# Reshaping a minibinder for HdeA

The target was the acid stress chaperone HdeA from Burkholderiaceae.

Target sequence: MKPSKILMVLVCLVAAQAASAQAKTVTPAKMTCADYVSVDEVYRPALVYWVAGVDKLGIKETDTMVVDTAHPAAETVAEACSKDPQTPFVSKVRSMIKAKKISLFQHS

Starting binder: MTFEELKAKAEEIAEKKLEEYYKEKGKEKPPLLVIEADDEEKGYSTVAFSIENQHNFIFAYKDDDTLRAITIIIEDGKATITSREIELD

Folding the sequences together gives this model.
């Protein structure tokens, strides 16, 4: 009877897959609301902050800015996105900020 | 160094920090998040990771003939910005 070489290959592939699962690459401008909801929950705030303009803070070299961290903006966006899965993620976030449904960065 | 090498270095640094924190806390490490801008040809990307309520962003980009990193940390009601040149080891 043939010993299963497939089992040995699976063990090696599992180790390689664990290493390759260390990063997730996204491009927010190409994301739908469905894409946002599917991202690891821990990173939802980072994506919302990015769309809200955190990348522009770095370019402007602003030392500090007031940020609302007490309200779960990422969860509020996730709820809205679940109702509109085909809507572009950036558009949804921007519309929610404009409508004051979420508040992230203070303008000075 | 090339932009791709700078990006890989930033990812390595962020991955190491994330691994050290979650290993020390005995928690499962989340995957590293890489955010790429619309215009990838203009050459910046963001490595993002979170440690509890601290959200970290490392922007790696080309500035003139210099490669630079800008770190933004969002925690405790504020965003704090640190700009530095990437040092190569």
């Amino acid at each position: 009877m043939k010993p299963s070489k497939i089992l040995m290959v699976l063990v090696c592939l599992v180790a390689a897959q664990a290493a390759s699962a260390q990063a997730k690459t996204v491009t927010p401008a190409k994301m739908t609301c469905a894409d946002y909801v599917s991202v690891d929950e821990v990173y939802r705030p980072a994506l919302v902050y990015w769309v809200a303009g955190v990348d522009k803070l770095g370019i402007k070299e602003t030392d500090t800015m007031v940020v609302d961290t007490a309200h779960p903006a990422a969860e509020t966006v996730a709820e809205a996105c679940s109702k509109d899965p085909q809507t572009p993620f950036v558009s949804k976030v921007r519309s929610m900020i404009k409508a004051k449904k979420i508040s992230l960065f203070q303008h000075s | 160094m090339t932009f791709e090498e700078l990006k890989a270095k930033a990812e390595e640094i962020a991955e190491k920090k994330l691994e050290e924190y979650y290993k020390e806390k005995g928690k499962e490490k989340p995957p590293l998040l890489v955010i790429e801008a619309d215009d990838e040809e203009k050459g910046y990307s963001t490595v993002a990771f979170s440690i509890e309520n601290q959200h970290n962003f490392i922007f790696a980009y080309k500035d003139d003939d210099t490669l630079r990193a800008i770190t933004i940390i969002i925690e405790d009601g504020k965003a704090t910005i640190t700009s530095r040149e990437i040092e190569l080891d």

Every structure and binding effect described here was computed, not measured.

## The first strand and its approach loop

We began with three substitutions in the binder: Glu19 to Asp, Pro30 to Glu and Leu32 to Ile. Helical Glu19 had no lasting target contact, loop residue Pro30 grazed target Tyr43, and first-strand Leu32 paired its backbone with target Gln22 and Lys24 while resting on Ala23. The combination was predicted to be strongly deleterious. No reliable complex emerged, so there were no contacts to explain why.

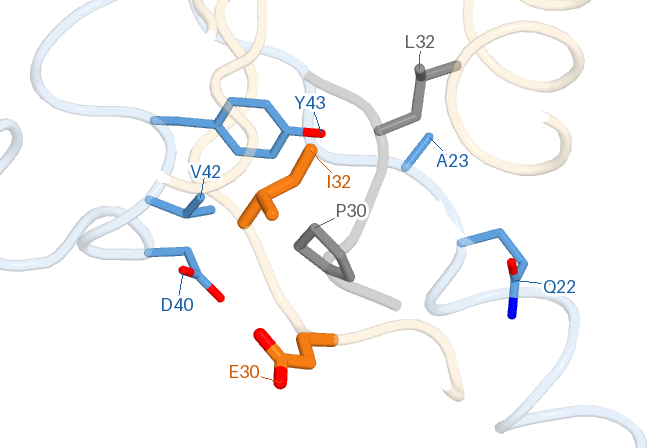
Leu32 to Ile and Pro30 to Glu on the parent's pose near target Gln22, Ala23 and Tyr43, with old side chains gray, new ones orange and target residues blue. Throughout, dashed lines are the polar contacts of just the one model drawn; the discussion ignores those that don't recur across predictions.

Again from the starting design came Leu32 to Gln, Glu36 to Tyr and Ile81 to Tyr. Leu32 had lain against target Ala23, Glu36 against target Thr25 with a backbone bond to Val26, and Ile81 against target Thr62. The calculation strongly disfavored this variant. Its placement was uncertain, and no single substitution could be blamed.

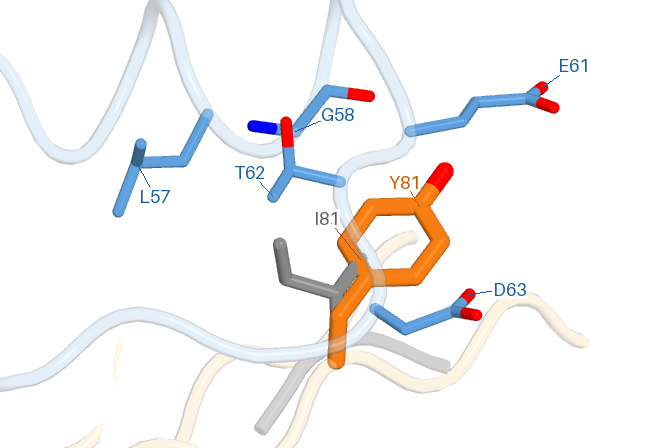
Ile81 to Tyr on the parent's pose, near target Leu57, Thr62 and Asp63.

## Across the sheet and its flanks

The next variant combined Glu19 to Asp, Phe59 to Met and Asp63 to Asn. Only Phe59, in the third strand, had steady partners: target Trp50, Val54 and Asp55. The set was predicted to be beneficial and became the parent. Met59 retained just target Asp55, while binder Tyr61 gained target Ile59. A flexible side chain may have let the sheet settle differently, although its effect was not isolated.

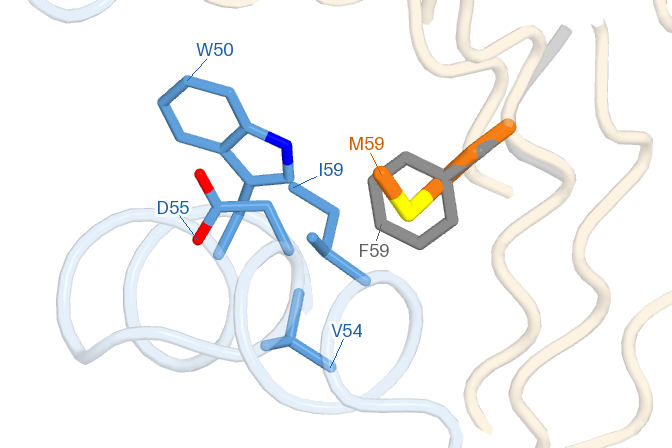
Phe59 to Met beside target Trp50, Val54, Asp55 and Ile59.

Gly77 to Trp changed a loop residue whose backbone hydrogen-bonded to target Val67 and Thr69. The prediction was neutral, and the parent stayed. Tryptophan kept the Val67 bond and leaned on target Asp68, but the Thr69 bond disappeared. Apparently the loop had room for bulk without profiting from it.

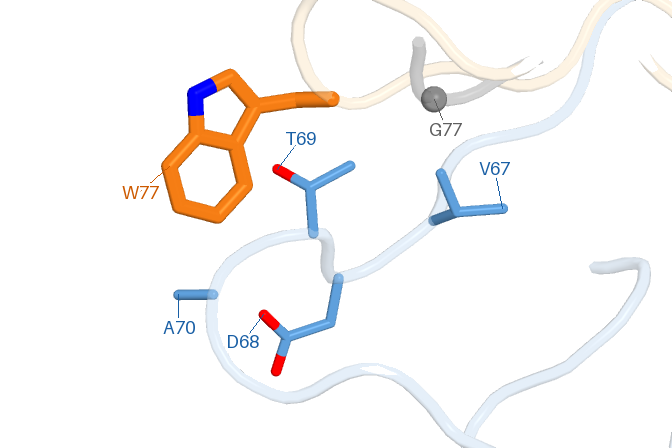
Gly77 to Trp beside target Val67, Asp68 and Thr69.

In the first helix, Glu15 to Thr replaced a side chain that only brushed target Ala21. The calculation neither favored nor disfavored it, and it was not kept. Threonine had no persistent partner, suggesting that this peripheral position contributed little.

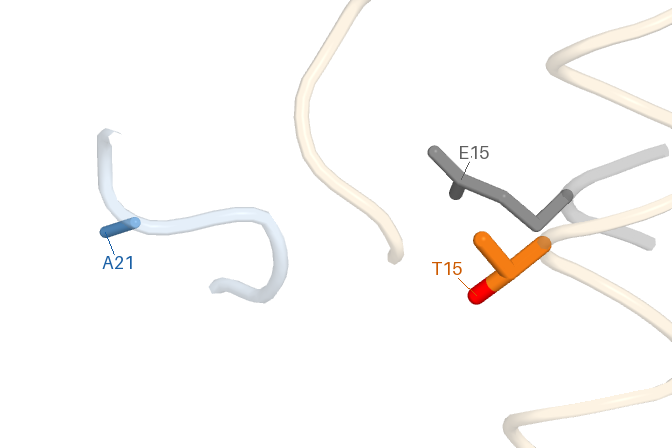
Glu15 to Thr near target Ala21.

Then came Pro30 to Glu, Arg68 to Tyr and Ile74 to Val. Pro30 had skimmed target Val42 and Tyr43. In the fourth strand, Arg68 had formed a salt bridge with target Glu61, and Ile74 had nestled among target Tyr49, Val67 and Phe105. Together they were strongly disfavored by the calculation. Glu30 only grazed target Val42, Tyr68 traded the salt bridge for contact with target Gly58, and Val74 scarcely reached target Tyr49 and Thr69. Lost charge pairing, looser packing and the missing proline could each have contributed.

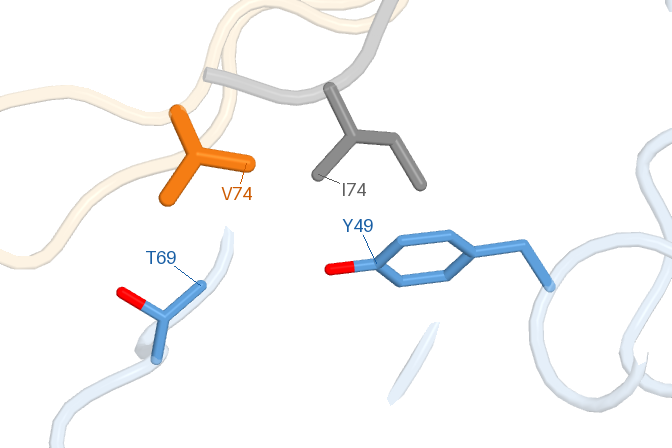
Ile74 to Val near target Tyr49 and Thr69, with the parent laid onto the variant's pose.

Val34 to Gln, Thr80 to His and Ile81 to Lys involved both edges of the sheet. Val34 had paired with target Lys24 and Val26, Thr80 had brushed target Asp63 and Thr64, and Ile81 had contacted target Leu57, Thr62 and Asp63. This variant was predicted to be deleterious. The backbone pairing survived, and new hydrogen bonds joined His80 to target Thr64 and Lys81 to the backbone of target Lys60. Perhaps those bonds could not repay the loss of three beta-branched residues, which generally suit strands.

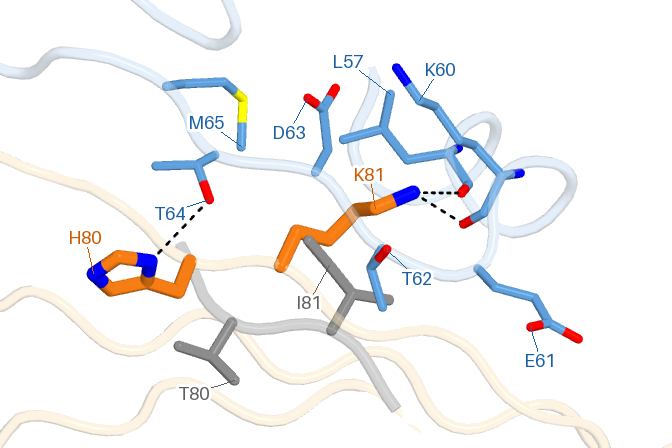
Ile81 to Lys and Thr80 to His near target Leu57, Lys60, Asp63 and Thr64.

Ala79 to Arg lengthened a fifth-strand residue that had paired its backbone with target Met65. The calculation disfavored it. Arginine hydrogen-bonded to target Tyr49 and the backbone of Leu104, and lay against Tyr49 and Val67. Meanwhile, binder Ile74 lost those same two packing partners, so the newcomer seemed to have displaced a useful hydrophobic neighbor.

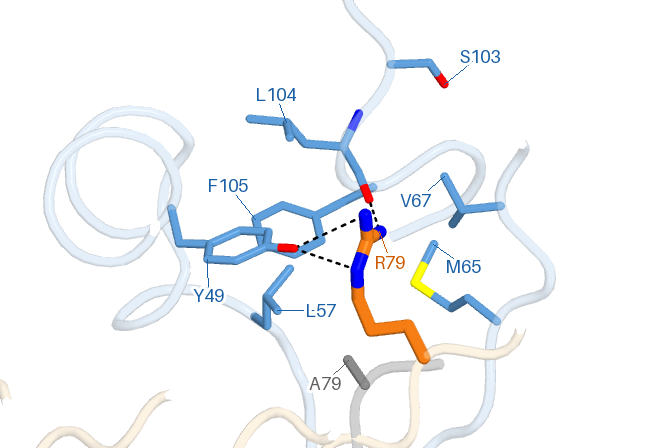
Ala79 to Arg among target Tyr49, Met65, Val67 and Leu104.

In the middle of the sheet, Phe57 to Ile replaced a ring that touched target Ala46, Trp50 and Val54. The predicted effect was deleterious. Isoleucine contacted target Tyr49 instead, probably because the shorter, branched side chain could not span the same stretch of helix.

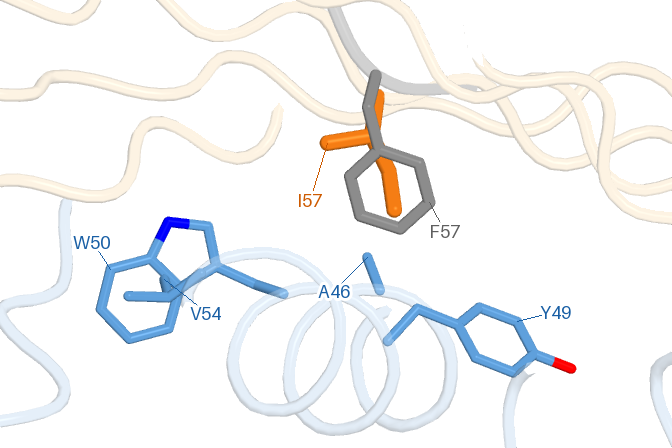
Phe57 to Ile facing target Ala46, Tyr49, Trp50 and Val54.

Leu32 to Ile then returned alone, at a position touching target Ala23 and pairing with Lys24. It was predicted to be neutral and was not retained. Both contacts persisted, as one might expect for a similar side chain. With Glu19 to Asp already in the parent, this pointed toward Pro30 to Glu as the liability in the first variant, though only indirectly.

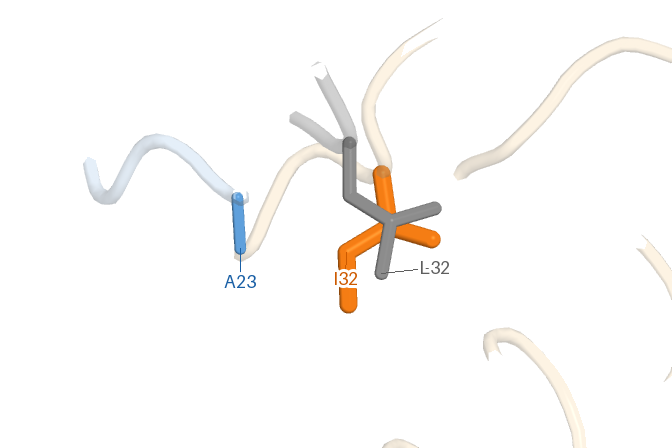
Leu32 to Ile beside target Ala23.

Another variant joined Val34 to Leu, Ala48 to Val and Ile81 to Val. Val34 had rested on target Thr25, second-strand Ala48 had just reached target Ala46, and Ile81 had met target Leu57, Thr62 and Asp63. The calculation showed no clear preference, leaving the parent in place. Leu34 added target Ala23, Val48 found target Tyr43, and Val81 shifted to target Met65. With strand pairing preserved at positions 34 and 81, these hydrophobic exchanges may simply have balanced out.

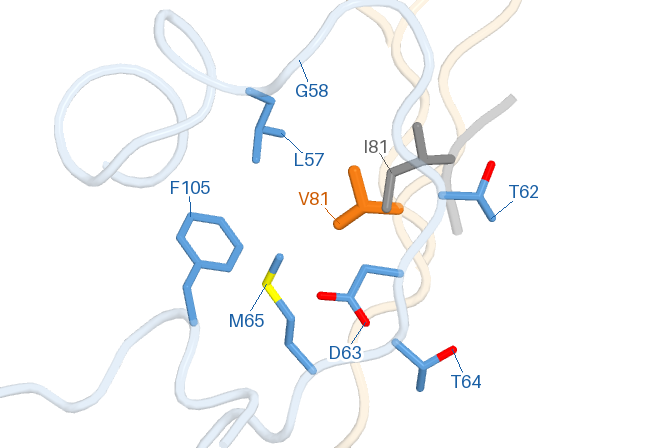
Ile81 to Val near target Leu57, Thr62, Asp63 and Met65.

His55 to Asp altered the start of the binder's third strand, where histidine lay against target Pro45 and Tyr49. It was predicted to be strongly beneficial, and this variant became the parent. Aspartate kept only Tyr49. Elsewhere, binder Pro30 settled on target Tyr43, binder Ile35 reached target Val26, and binder Lys42 formed a salt bridge with the target's own Asp55, while some other packing was lost. The smaller, acidic residue may have allowed the sheet to reseat, but its local contacts did not explain so large a gain.

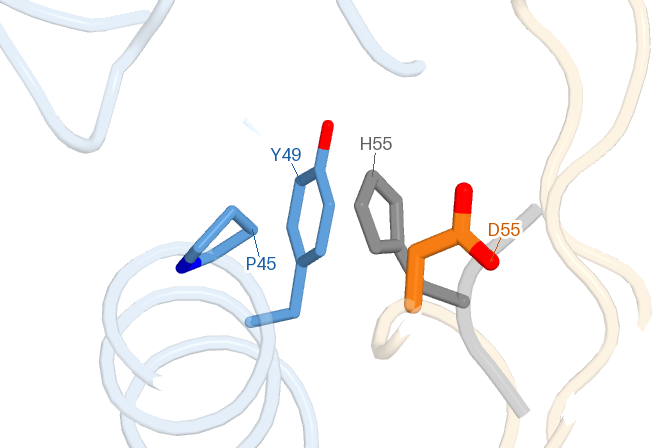
Binder His55 to Asp beside target Pro45 and Tyr49.

## The loops and edge strands

On that parent came Pro31 to Gln, Gln54 to Tyr and Tyr61 to Leu. Pro31 had touched target Ala23 and made a backbone hydrogen bond to Tyr43. Gln54 had contacted target Val42, Tyr43 and Ala46, and Tyr61 had covered target Leu57. The calculation strongly disfavored the trio. Gln31 lay along target Gln22 to Lys24, Tyr54 moved to target Pro45, and Leu61 hardly reached target Gly53. Losing several contacts around target Tyr43 was a plausible cause.

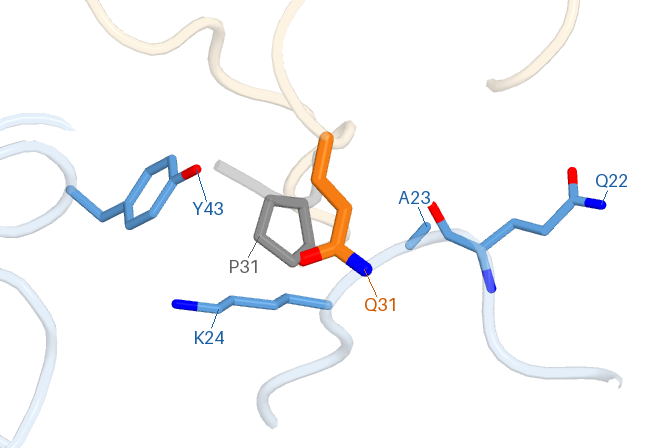
Pro31 to Gln near target Gln22, Ala23, Lys24 and Tyr43.

Gly77 to Pro revisited the loop whose backbone paired with target Val67. The substitution was predicted to be highly deleterious. A backbone bond to Val67 remained, and binder Asp76 even gained a hydrogen bond to target Thr69, although binder Ile72 lost target Phe105. Since tryptophan had been tolerated here in the previous parent, proline's constrained backbone was a likelier problem than its size.

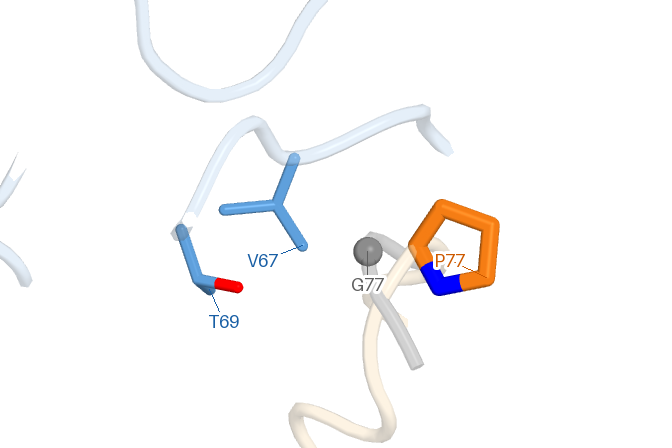
Gly77 to Pro beside target Val67 and Thr69.

Next were Leu32 to Phe, Leu33 to Met and Ser83 to Ala. Leu32 and Ser83 had paired with the backbones of target Lys24 and Glu61, respectively, while Leu33 sat among target Lys24, Val26 and Tyr43. This set was heavily disfavored by the calculation. No dependable binding arrangement was found. Altered first-strand packing was one possibility, but the three effects could not be separated.

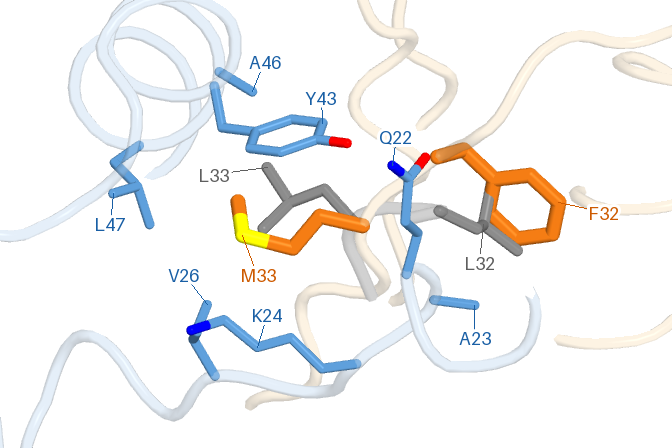
Leu33 to Met and Leu32 to Phe near target Ala23, Lys24, Val26 and Tyr43.

Leu33 to Lys changed only the residue between target Lys24, Val26 and Tyr43. The prediction was strongly deleterious, and the binder could not be placed with confidence. A positive charge would probably have been costly in this largely nonpolar site, especially next to a target lysine.

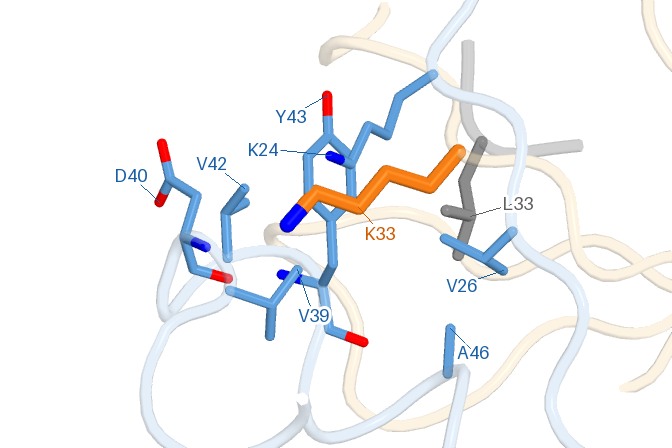
Leu33 to Lys on the parent's pose, among target Lys24, Val26 and Tyr43.

Pro31 to Ala acted on the loop residue that contacted target Ala23 and Tyr43. The calculation disfavored it by a wide margin. Alanine preserved the backbone bond to Tyr43 but lost Ala23, and farther away the salt bridge from binder Lys42 to target Asp55 vanished. The proline ring likely supplied both packing and a rigid entry into the first strand.

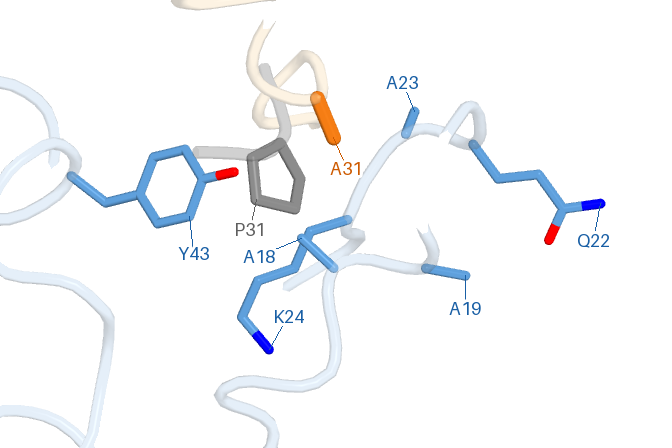
Pro31 to Ala near target Gln22, Ala23 and Tyr43.

On the fifth strand, Thr82 to Asn replaced a residue in only glancing contact with target Glu61 and Thr62. It was predicted to be neutral and was not carried forward. Asparagine added a hydrogen bond to Thr62, perhaps worth little more than the bonds to water it replaced.

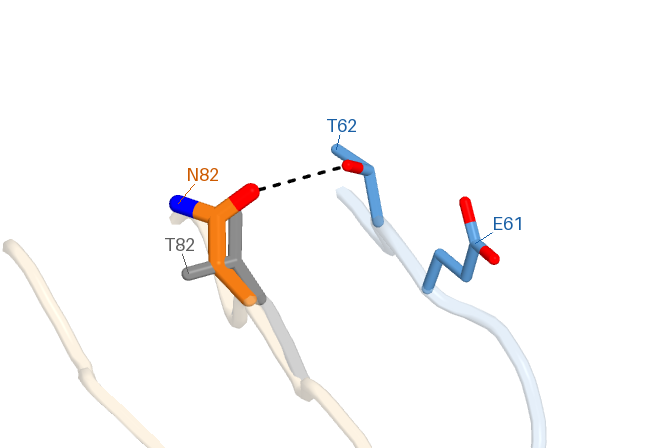
Thr82 to Asn beside target Glu61 and Thr62.

Pro31 to Ile, Val34 to Ile and Tyr61 to Phe came together. Pro31 had engaged target Ala23 and Tyr43, Val34 had run alongside target Lys24 to Val26, and Tyr61 had leaned on target Leu57. The variant was predicted to be strongly deleterious. It yielded no trustworthy complex. Given the alanine result, losing Pro31 was the leading suspect, though the other substitutions could not be cleared.

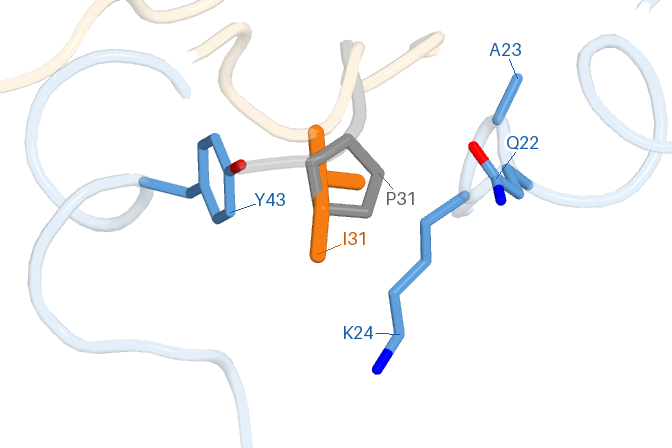
Pro31 to Ile near target Gln22, Ala23, Lys24 and Tyr43.

## The whole interface

The best design was the His55 to Asp variant, which also inherited Glu19 to Asp, Phe59 to Met and Asp63 to Asn. The calculation strongly favored it over the start and modelled its interface with confidence.

Final binder: MTFEELKAKAEEIAEKKLDEYYKEKGKEKPPLLVIEADDEEKGYSTVAFSIENQDNFIMAYKNDDTLRAITIIIEDGKATITSREIELD

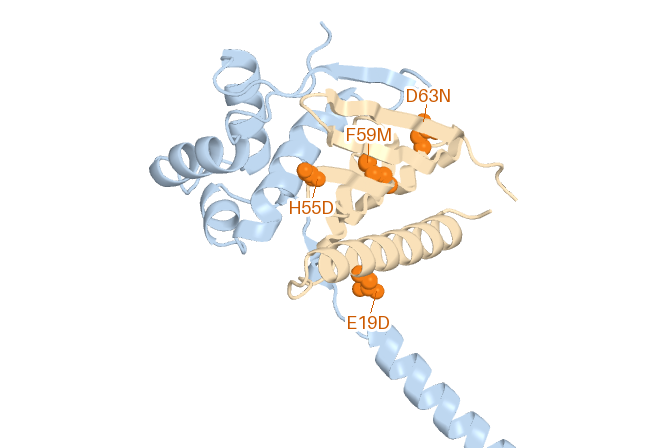
The final complex, with the target pale blue, the binder pale orange and side chains that differ from the start as orange spheres.

So what did this target want? The predictions favored a sheet that paired with the target along both edges: binder residues 32, 34 and 36 with target Lys24 and Val26, and binder residues 77, 79, 81 and 83 with target Val67, Met65, Asp63 and Glu61. They favored a rigid proline at binder position 31, a nonpolar leucine at 33 and an aromatic ring at 57 against the target helix. At binder position 55, beside target Tyr49, aspartate was much preferred to histidine. Alanine at 79 appeared to leave room for binder Ile74 to reach target Tyr49, Val67 and Phe105. Support for keeping binder Pro30, Gln54 and Tyr61 was weaker, because they changed only in combinations.

The predictions argued against lysine at binder position 33, arginine at 79, proline at 77 and removing the proline at 31. Extra hydrogen bonds alone brought no predicted gain, and preserving loop shape and hydrophobic packing appeared to matter more.